# Mutating a minibinder against a Chloroflexota thioesterase domain

The target is a putative thioesterase domain-containing protein from Chloroflexota.

Target sequence: MHDYTEAAAALQVTFDHEIPITGHIGIRVESYDGKRLVLSAPLKPNINHKATAFAGSLNSLVTLAGWGLIWLLLREWNISATTVIQDSACNYRRPVTRDFTATCVKPDEAELAYFARMLREKGRARLELQAEMRENDLVAVSFSGRYVVHVHQA

Starting binder: NFKNISPKAKRVMEKVLEALRNAKNLDEQMEILYDALEALWITEDEFSEEDVKGLKKFIFKLLGAVMRAKR

Computed backbone of the complex, before any changes:
């Protein structure tokens, strides 16, 4: 079993230092097992006017679950790059009423192989990722995002 | 099973299949599929979202199969 504790900790440091809003939302790296990334955030600082989770905070967490998965891939491959989101769709299916998590899973081997090849050969690549939030075994939020990655090189 | 794609997208699929049939080996098939993905990204806005999704699914399925055969 490969140990991914160091990778998860490095992602947390990156959030803390490079994306300060994550500290205000309370975003934490909950787990990473090499395929599945889970981020968490507390309800309390993210409450909306109806005492459920603010949609902007939910969107931030699912967006960062995808961004964080790509960051972990780049770390694994030792590629220095900038990742931004190009576009996304987010469906708020049910209110989120407790502390919440967002989960993102690596795409299939073929898609990862192409993504890695484009980074290596063209210095840029796109990757579409899915993320979701569940509460009481029901999907509360579903998310799809297209990310663009640019390798740092002349 | 690509029931909802346009005739334009179907012609792209047919061209990919023809190129794969003419390939000399699995390495050439990989290159054909990678080139097809790059071409789709360059011309993506010329297709509907449904066509892009279908073309990507088609090409990645073939790429996965070639990757497995090379093992």
């Amino acid at each position: 079993m490969h140990d991914y504790t160091e990778a998860a900790a490095a992602l947390q440091v990156t959030f803390d230092h490079e994306i300060p809003i994550t500290g205000h939302i309370g975003i934490r790296v909950e787990s990473y097992d090499g395929k599945r990334l889970v981020l968490s955030a507390p309800l309390k600082p993210n409450i909306n006017h109806k005492a459920t989770a603010f949609a902007g905070s939910l969107n931030s967490l699912v967006t960062l679950a995808g961004w964080g998965l790509i960051w972990l891939l780049l770390r694994e491959w030792n590629i220095s790059a900038t990742t931004v989101i190009q576009d996304s769709a987010c469906n708020y299916r049910r209110p989120v009423t407790r502390d919440f998590t967002a989960t993102c899973v690596k795409p299939d081997e073929a898609e990862l192989a192409y993504f890695a090849r484009m980074l290596r050969e063209k210095g840029r690549a796109r990757l579409e990722l899915q993320a979701e939030m569940r509460e009481n075994d029901l999907v509360a939020v579903s998310f799809s995002g297209r990310y663009v990655v640019h390798v740092h090189q002349a | 099973n690509f029931k909802n794609i346009s005739p334009k997208a179907k012609r792209v699929m047919e061209k990919v299949l023809e190129a794969l049939r003419n390939a000399k080996n699995l390495d050439e098939q990989m290159e054909i599929l990678y080139d097809a993905l790059e071409a789709l990204w360059i011309t993506e806005d010329e297709f509907s979202e449904e066509d892009v999704k279908g073309l990507k699914k088609f090409i990645f399925k073939l790429l996965g199969a070639v990757m497995r055969a090379k093992r």

All structures and outcomes here are computed predictions rather than measurements.

## The binder's second and third helices

Trial 1 mutates binder leucine 37 (helix 2) to alanine and phenylalanine 60 (helix 3) to tyrosine. The starting design, our parent, has no reliable docking position, so their contacts are unknown. These mutations are predicted to undermine the interaction. The variant is also poorly placed, leaving the cause open.

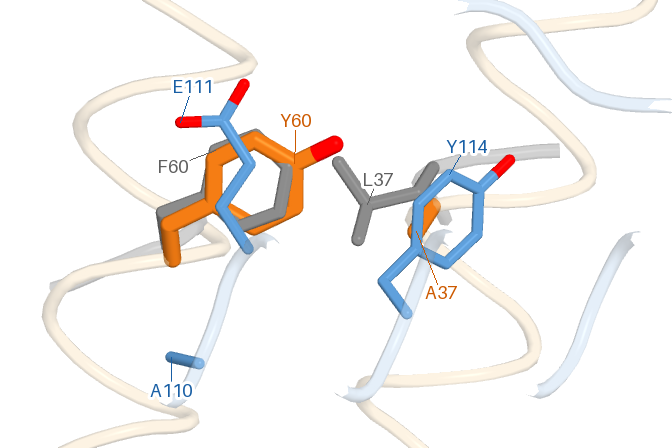
Leucine 37 to alanine and phenylalanine 60 to tyrosine, with old side chains gray, new ones orange, and target Ala110, Glu111 and Tyr114 blue. Each close-up shows one of several predicted models, with close polar atoms joined by dashes; only those that persist from model to model count as bonds in the text.

Trial 2 changes glutamate 44 (helix 2) to arginine and methionine 67 (helix 3) to lysine, neither having known partners. Predicted binding favors the parent. Both mutations add positive charge, but there is no dependable pose to show whether that matters.

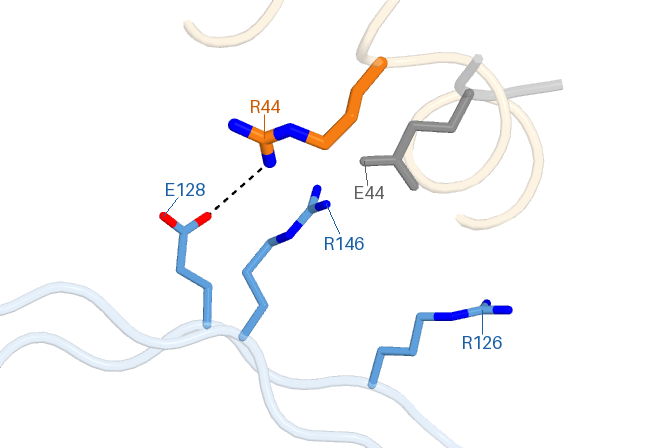
Glutamate 44 to arginine, with target Arg126, Glu128 and Arg146.

Trial 3 takes leucine 37 to tyrosine and phenylalanine 60 to serine. The model flags this pair as probably looser than the parent. Docking stays uncertain, though serine offers much less nonpolar surface than the ring it replaces.

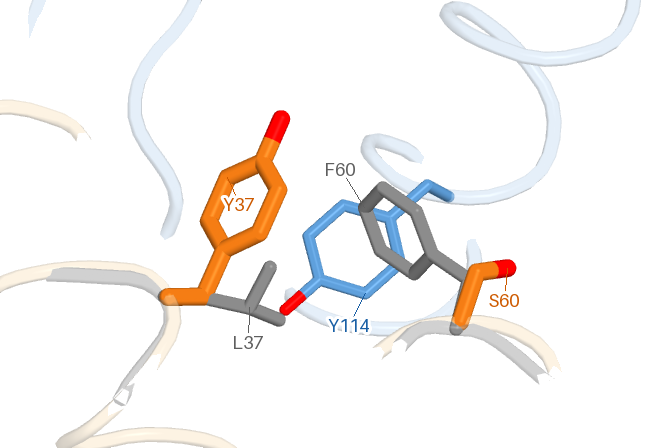
Leucine 37 to tyrosine and phenylalanine 60 to serine near target Tyr114, with the old binder overlaid on the new pose.

Trial 4 mutates leucine 37 to arginine and glutamate 44 to tyrosine. Predicted engagement of the target wanes. No trustworthy contacts explain why, and the starting design remains the parent.

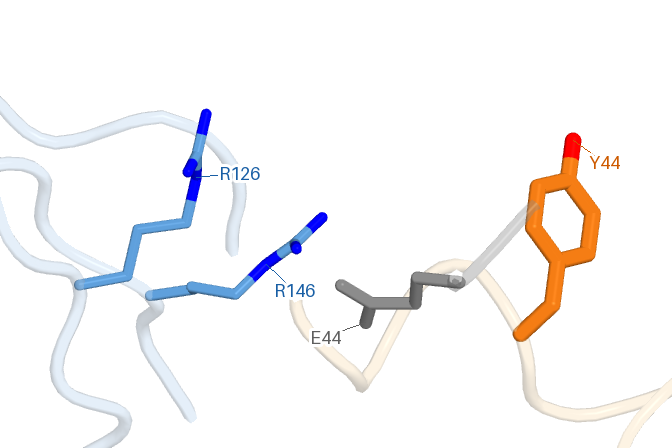
Glutamate 44 to tyrosine, with target Arg126 and Arg146.

## Position 34 and nearby side chains

Trial 5 changes tyrosine 34 (helix 2) and isoleucine 59 (helix 3), both without established contacts, to leucine. The mutations leave the predicted interaction about the same, so the parent stays. Leu34 does rest against target Tyr114, while Leu59 finds no consistent partner. Gaining an interpretable pose need not mean gaining predicted affinity.

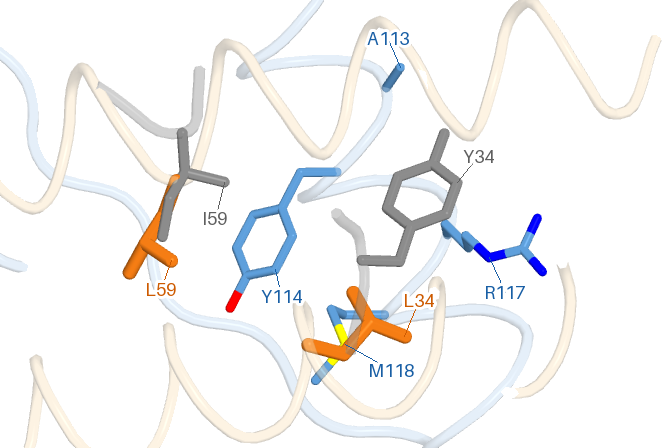
Tyrosine 34 to leucine and isoleucine 59 to leucine, with target Ala113, Tyr114, Arg117 and Met118.

Trial 6 mutates tyrosine 34 to phenylalanine and glutamate 38, a turn along helix 2, to glutamine, again with no known contacts beforehand. The variant has the advantage in predicted binding and becomes the parent. Phe34 lies against target Tyr114 and Arg117, and Gln38 grazes target Tyr114 and Lys122. Shedding a hydroxyl and a charge may make this face easier to bury, although neither mutation can be credited alone.

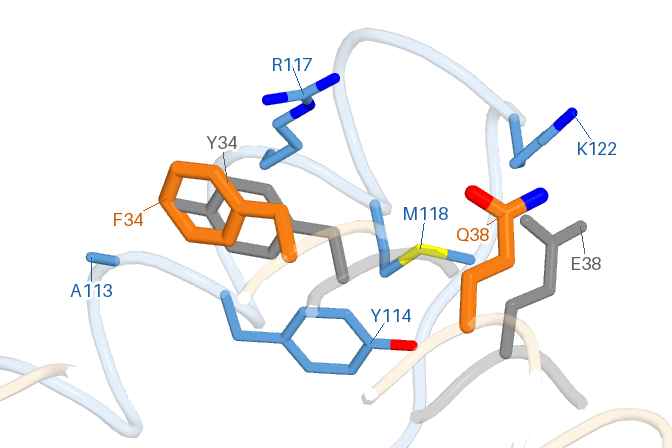
Tyrosine 34 to phenylalanine and glutamate 38 to glutamine, with target Tyr114, Arg117 and Lys122.

## The face toward target Ala110 and Tyr114

Trial 7 takes phenylalanine 60 to tyrosine and methionine 67 to leucine. Phe60 covers target Ala110, Glu111 and Tyr114, and Met67 meets target Glu109, Ala110 and Ala113. The prediction is probably indistinguishable from the parent's, and the pair is dropped. The binder docks differently, with Tyr60 brushing target Glu128 and Leu67 brushing target Asp108 and Ala110, so the tie says little about their fit in the original pose.

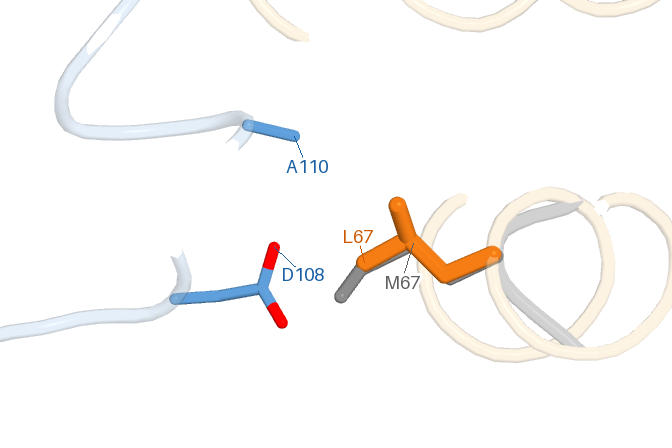
Methionine 67 to leucine near target Asp108 and Ala110, with the old binder overlaid on the new pose.

Trial 8 changes tryptophan 41 (helix 2) to tyrosine and methionine 67 to isoleucine. Trp41 leans on target Arg126, and Met67 on target Glu109, Ala110 and Ala113. Predicted engagement intensifies greatly, and both mutations are carried forward. Tyr41 now sits against target Tyr114, while Ile67 keeps target Glu109 and Ala110. The smaller ring plausibly fits better into the cluster around that target tyrosine, though isoleucine may contribute too.

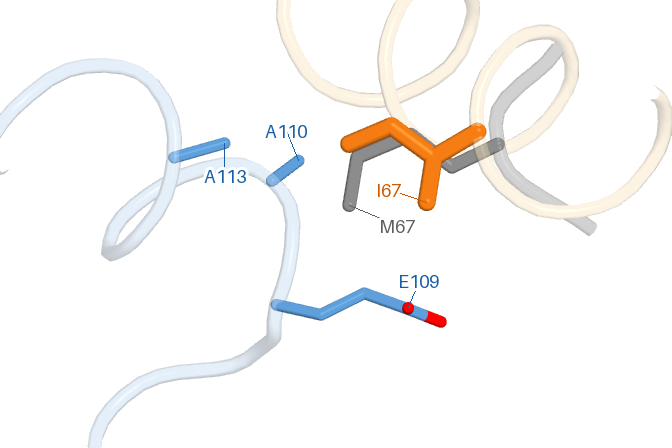
Methionine 67 to isoleucine, with target Glu109, Ala110 and Ala113.

Trial 9 mutates isoleucine 32 (helix 2), which has no lasting target contact, to valine, and tyrosine 41, resting on target Tyr114, to tryptophan. The mutations severely undermine the predicted interaction. Val32 stays off the target, Trp41 returns to target Arg126, and binder Phe34 loses a contact with target Ala113. This suggests that position 41 serves better on the target's tyrosine.

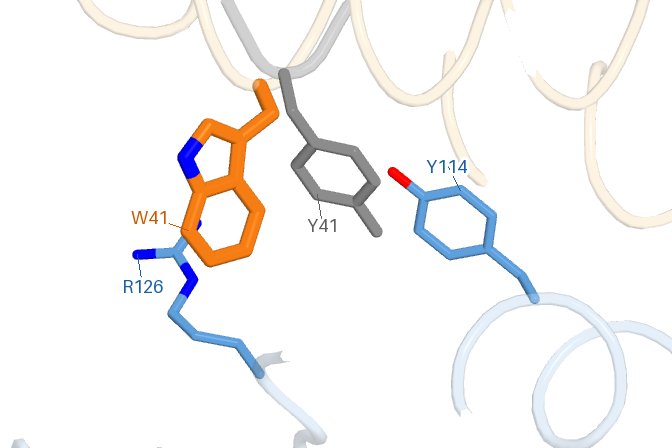
Tyrosine 41 to tryptophan, with target Tyr114 and Arg126.

Trial 10 takes glutamate 31 (helix 2) to threonine and leucine 63 (helix 3) to glutamine. Glu31 forms a salt bridge with target Arg117, and Leu63 presses on target Ala110. The parent has a large advantage in predicted binding. The variant no longer docks reliably, which could reflect the missing charge pair, a polar amide facing the alanine's methyl group, or both.

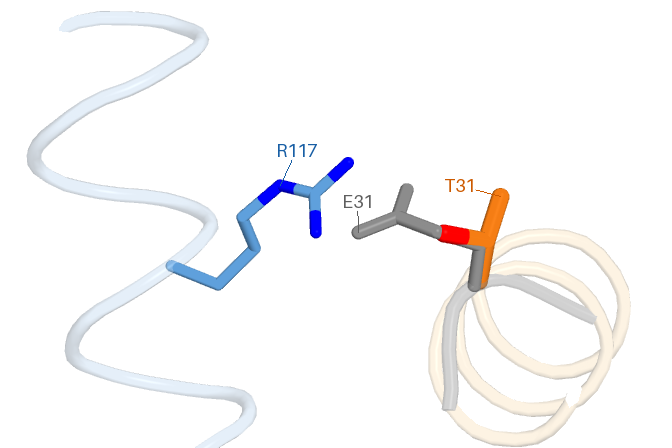
Glutamate 31 to threonine near target Arg117, with the variant overlaid on the earlier design's pose.

Trial 11 changes glutamine 38 to glutamate and phenylalanine 60 to histidine. Gln38 skims target Tyr114, Met118 and Lys122, while Phe60 covers target Ala110, Glu111 and Tyr114. The model flags the variant as probably far looser, and its pose becomes uncertain. Histidine is a smaller, more polar ring, and a carboxylate at 38 may be costly to bury despite the target lysine nearby.

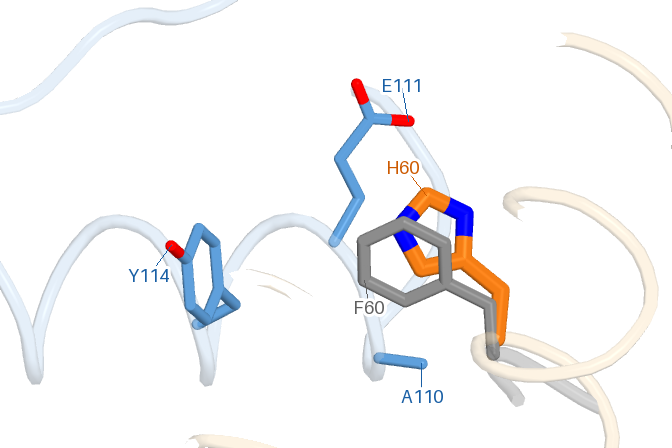
Phenylalanine 60 to histidine, with target Ala110, Glu111 and Tyr114.

Trial 12 mutates phenylalanine 34 to leucine and leucine 63 to tryptophan. Phe34 spans target Ala113, Tyr114 and Arg117, and Leu63 sits on target Ala110. Predicted engagement falls sharply, and no clear pose survives. Leucine gives up a broad flat face, while tryptophan may be too bulky where the two proteins approach closely.

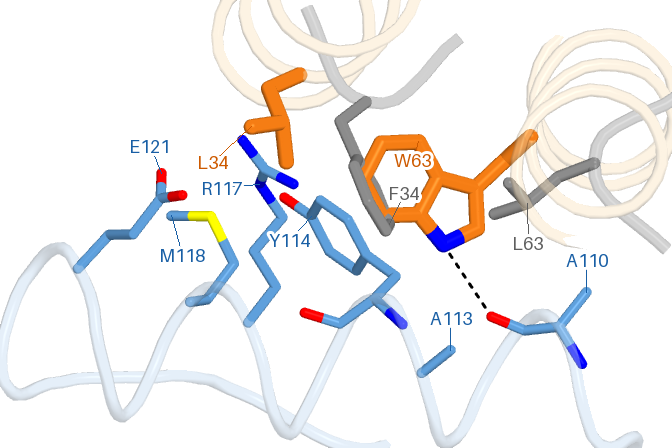
Phenylalanine 34 to leucine and leucine 63 to tryptophan, with target Ala110, Ala113, Tyr114 and Arg117.

## The binder's C-terminal end and helix 3

Trial 13 takes arginine 68 (helix 3) to serine and the terminal arginine 71 to phenylalanine. Arg68 lightly touches target Glu109, and Arg71 forms a salt bridge with it. These mutations are expected to undermine the interaction badly. Neither replacement keeps a stable contact, so the likely cost is the loss of positive charge beside that glutamate.

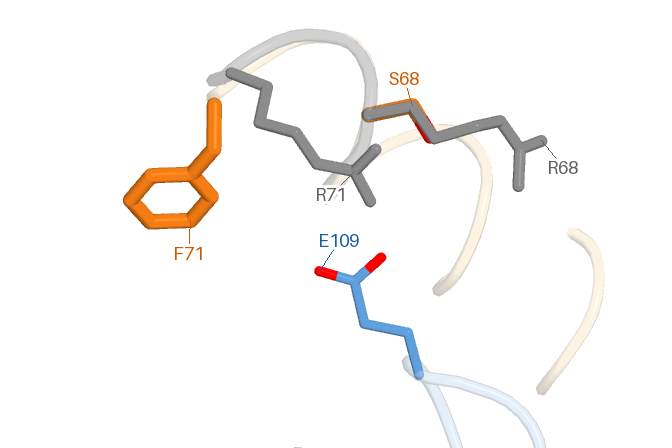
Arginine 68 to serine and arginine 71 to phenylalanine, with target Glu109.

Trial 14 changes glutamine 38 to aspartate and leucine 63 to phenylalanine. Gln38 grazes target Tyr114, Met118 and Lys122, and Leu63 contacts target Ala110. Predicted binding favors the parent by a wide margin, and the variant has no dependable placement. This fits the earlier losses involving an acid at 38 or a ring at 63, without separating the two.

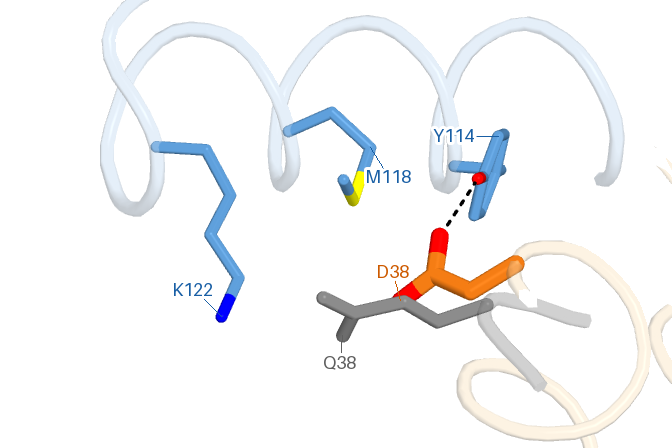
Glutamine 38 to aspartate, with target Tyr114, Met118 and Lys122.

Trial 15 mutates isoleucine 59 to leucine and phenylalanine 60 to tyrosine. Ile59 has no regular target partner, while Phe60 lies across target Ala110, Glu111 and Tyr114. The model flags the variant as probably tighter, making it the new parent. Tyr60 keeps the same partners and Leu59 stays off the target, so the contacts don't explain the gain. Both mutations appeared earlier in pairs that brought no improvement, so their effect may depend on the surrounding sequence.

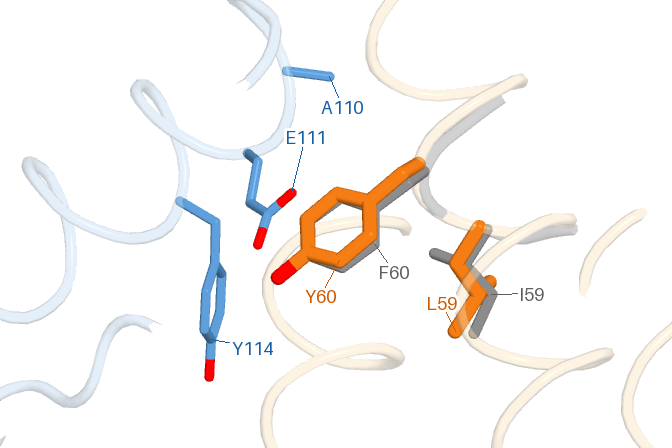
Isoleucine 59 to leucine and phenylalanine 60 to tyrosine, with target Ala110, Glu111 and Tyr114.

## Helix 2 around target Tyr114

Trial 16 takes tyrosine 41, which rests on target Tyr114, to tryptophan, and isoleucine 42, which has no persistent target contact, to glutamate. Predicted engagement drops steeply. Trp41 again switches to target Arg126, and Glu42 finds no partner. The displaced ring is the likelier cause, though the new charge could also matter.

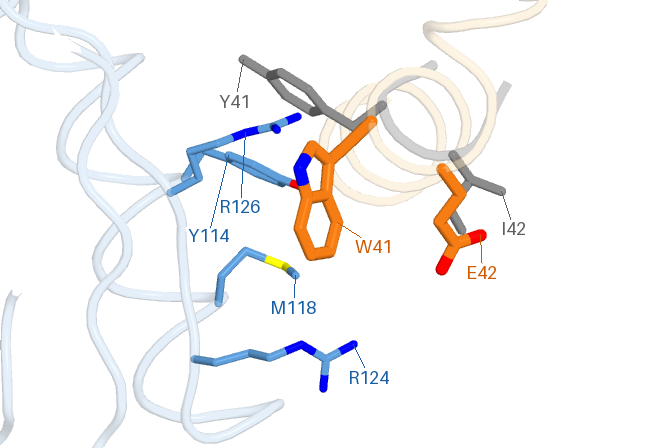
Tyrosine 41 to tryptophan and isoleucine 42 to glutamate, with target Tyr114, Met118, Arg124 and Arg126.

Trial 17 changes methionine 30 (helix 2) to glutamate and tyrosine 41 to tryptophan. Met30 makes no consistent target contact, while Tyr41 meets target Tyr114. The mutations strongly undermine the predicted interaction. Glu30 stays unengaged and Trp41 moves to target Arg126. The same large loss alongside three different companion mutations points to the tryptophan, although it is never tested alone.

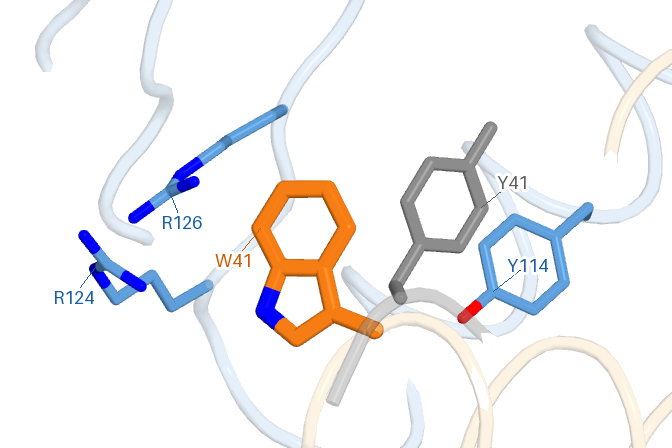
Tyrosine 41 to tryptophan, with target Tyr114, Arg124 and Arg126.

Trial 18 mutates glutamine 38 to tryptophan and tyrosine 60 to asparagine. In this parent Gln38 makes a backbone hydrogen bond with target Tyr114, and Tyr60 covers target Ala110, Glu111 and Tyr114. The parent is far ahead in predicted binding, and the variant's docking is unresolved. Tryptophan may crowd the hydrogen-bonding site, while asparagine cannot supply a ring's packing surface.

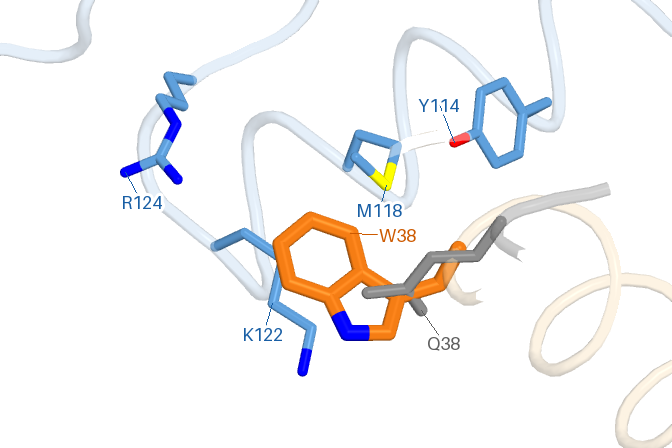
Glutamine 38 to tryptophan, with target Tyr114, Met118, Lys122 and Arg124.

Trial 19 takes leucine 37 to asparagine and glutamine 38 to phenylalanine. Both old residues engage target Tyr114, Leu37 by packing and Gln38 by its hydrogen bond. The model flags the variant as probably much looser, with no convincing pose. Putting a polar group at the packing position and a nonpolar one at the hydrogen-bonding position plausibly mismatches both.

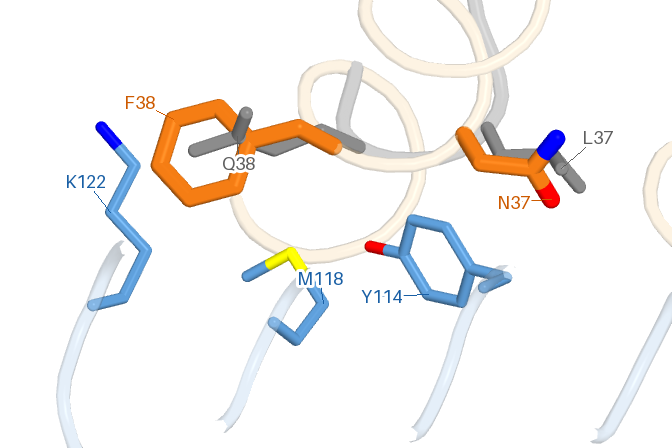
Leucine 37 to asparagine and glutamine 38 to phenylalanine, with target Tyr114, Met118 and Lys122.

## The whole interface

The best design overall comes from trial 15 and carries Phe34, Gln38, Tyr41, Leu59, Tyr60 and Ile67 as its mutations. It docks confidently and is predicted to bind far better than the start.

Final binder: NFKNISPKAKRVMEKVLEALRNAKNLDEQMEILFDALQALYITEDEFSEEDVKGLKKFLYKLLGAVIRAKR

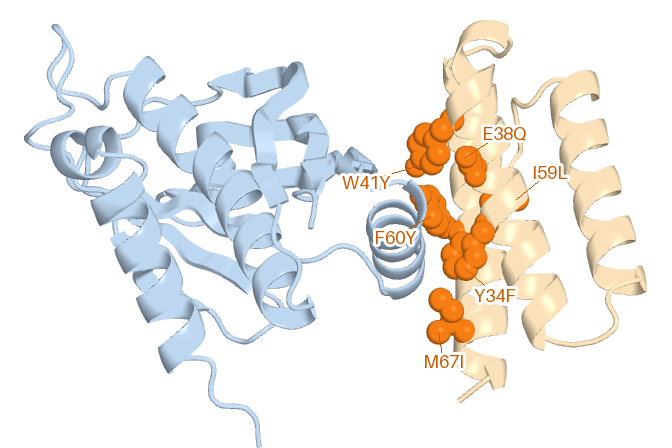
The final complex, with the target pale blue, the binder pale orange and side chains that differ from the start as orange spheres.

The predictions favor a binder that surrounds target Tyr114 with aromatic and nonpolar side chains, here Phe34, Leu37, Tyr41 and Tyr60, plus a neutral hydrogen-bonding Gln38. They favor medium aliphatic residues further along helix 3, with binder Leu63 on target Ala110 and binder Ile67 on target Glu109. Complementary charges flank this patch: binder Glu31 pairs with target Arg117, and binder Arg71 with target Glu109.

Since mutations always came in pairs, the warnings for individual binder positions are inferences. The predictions argue against tryptophan at 41, acids or large rings at 38, smaller polar residues at 60, polar or aromatic residues at 63, replacing Leu37 or Phe34, and giving up either salt bridge.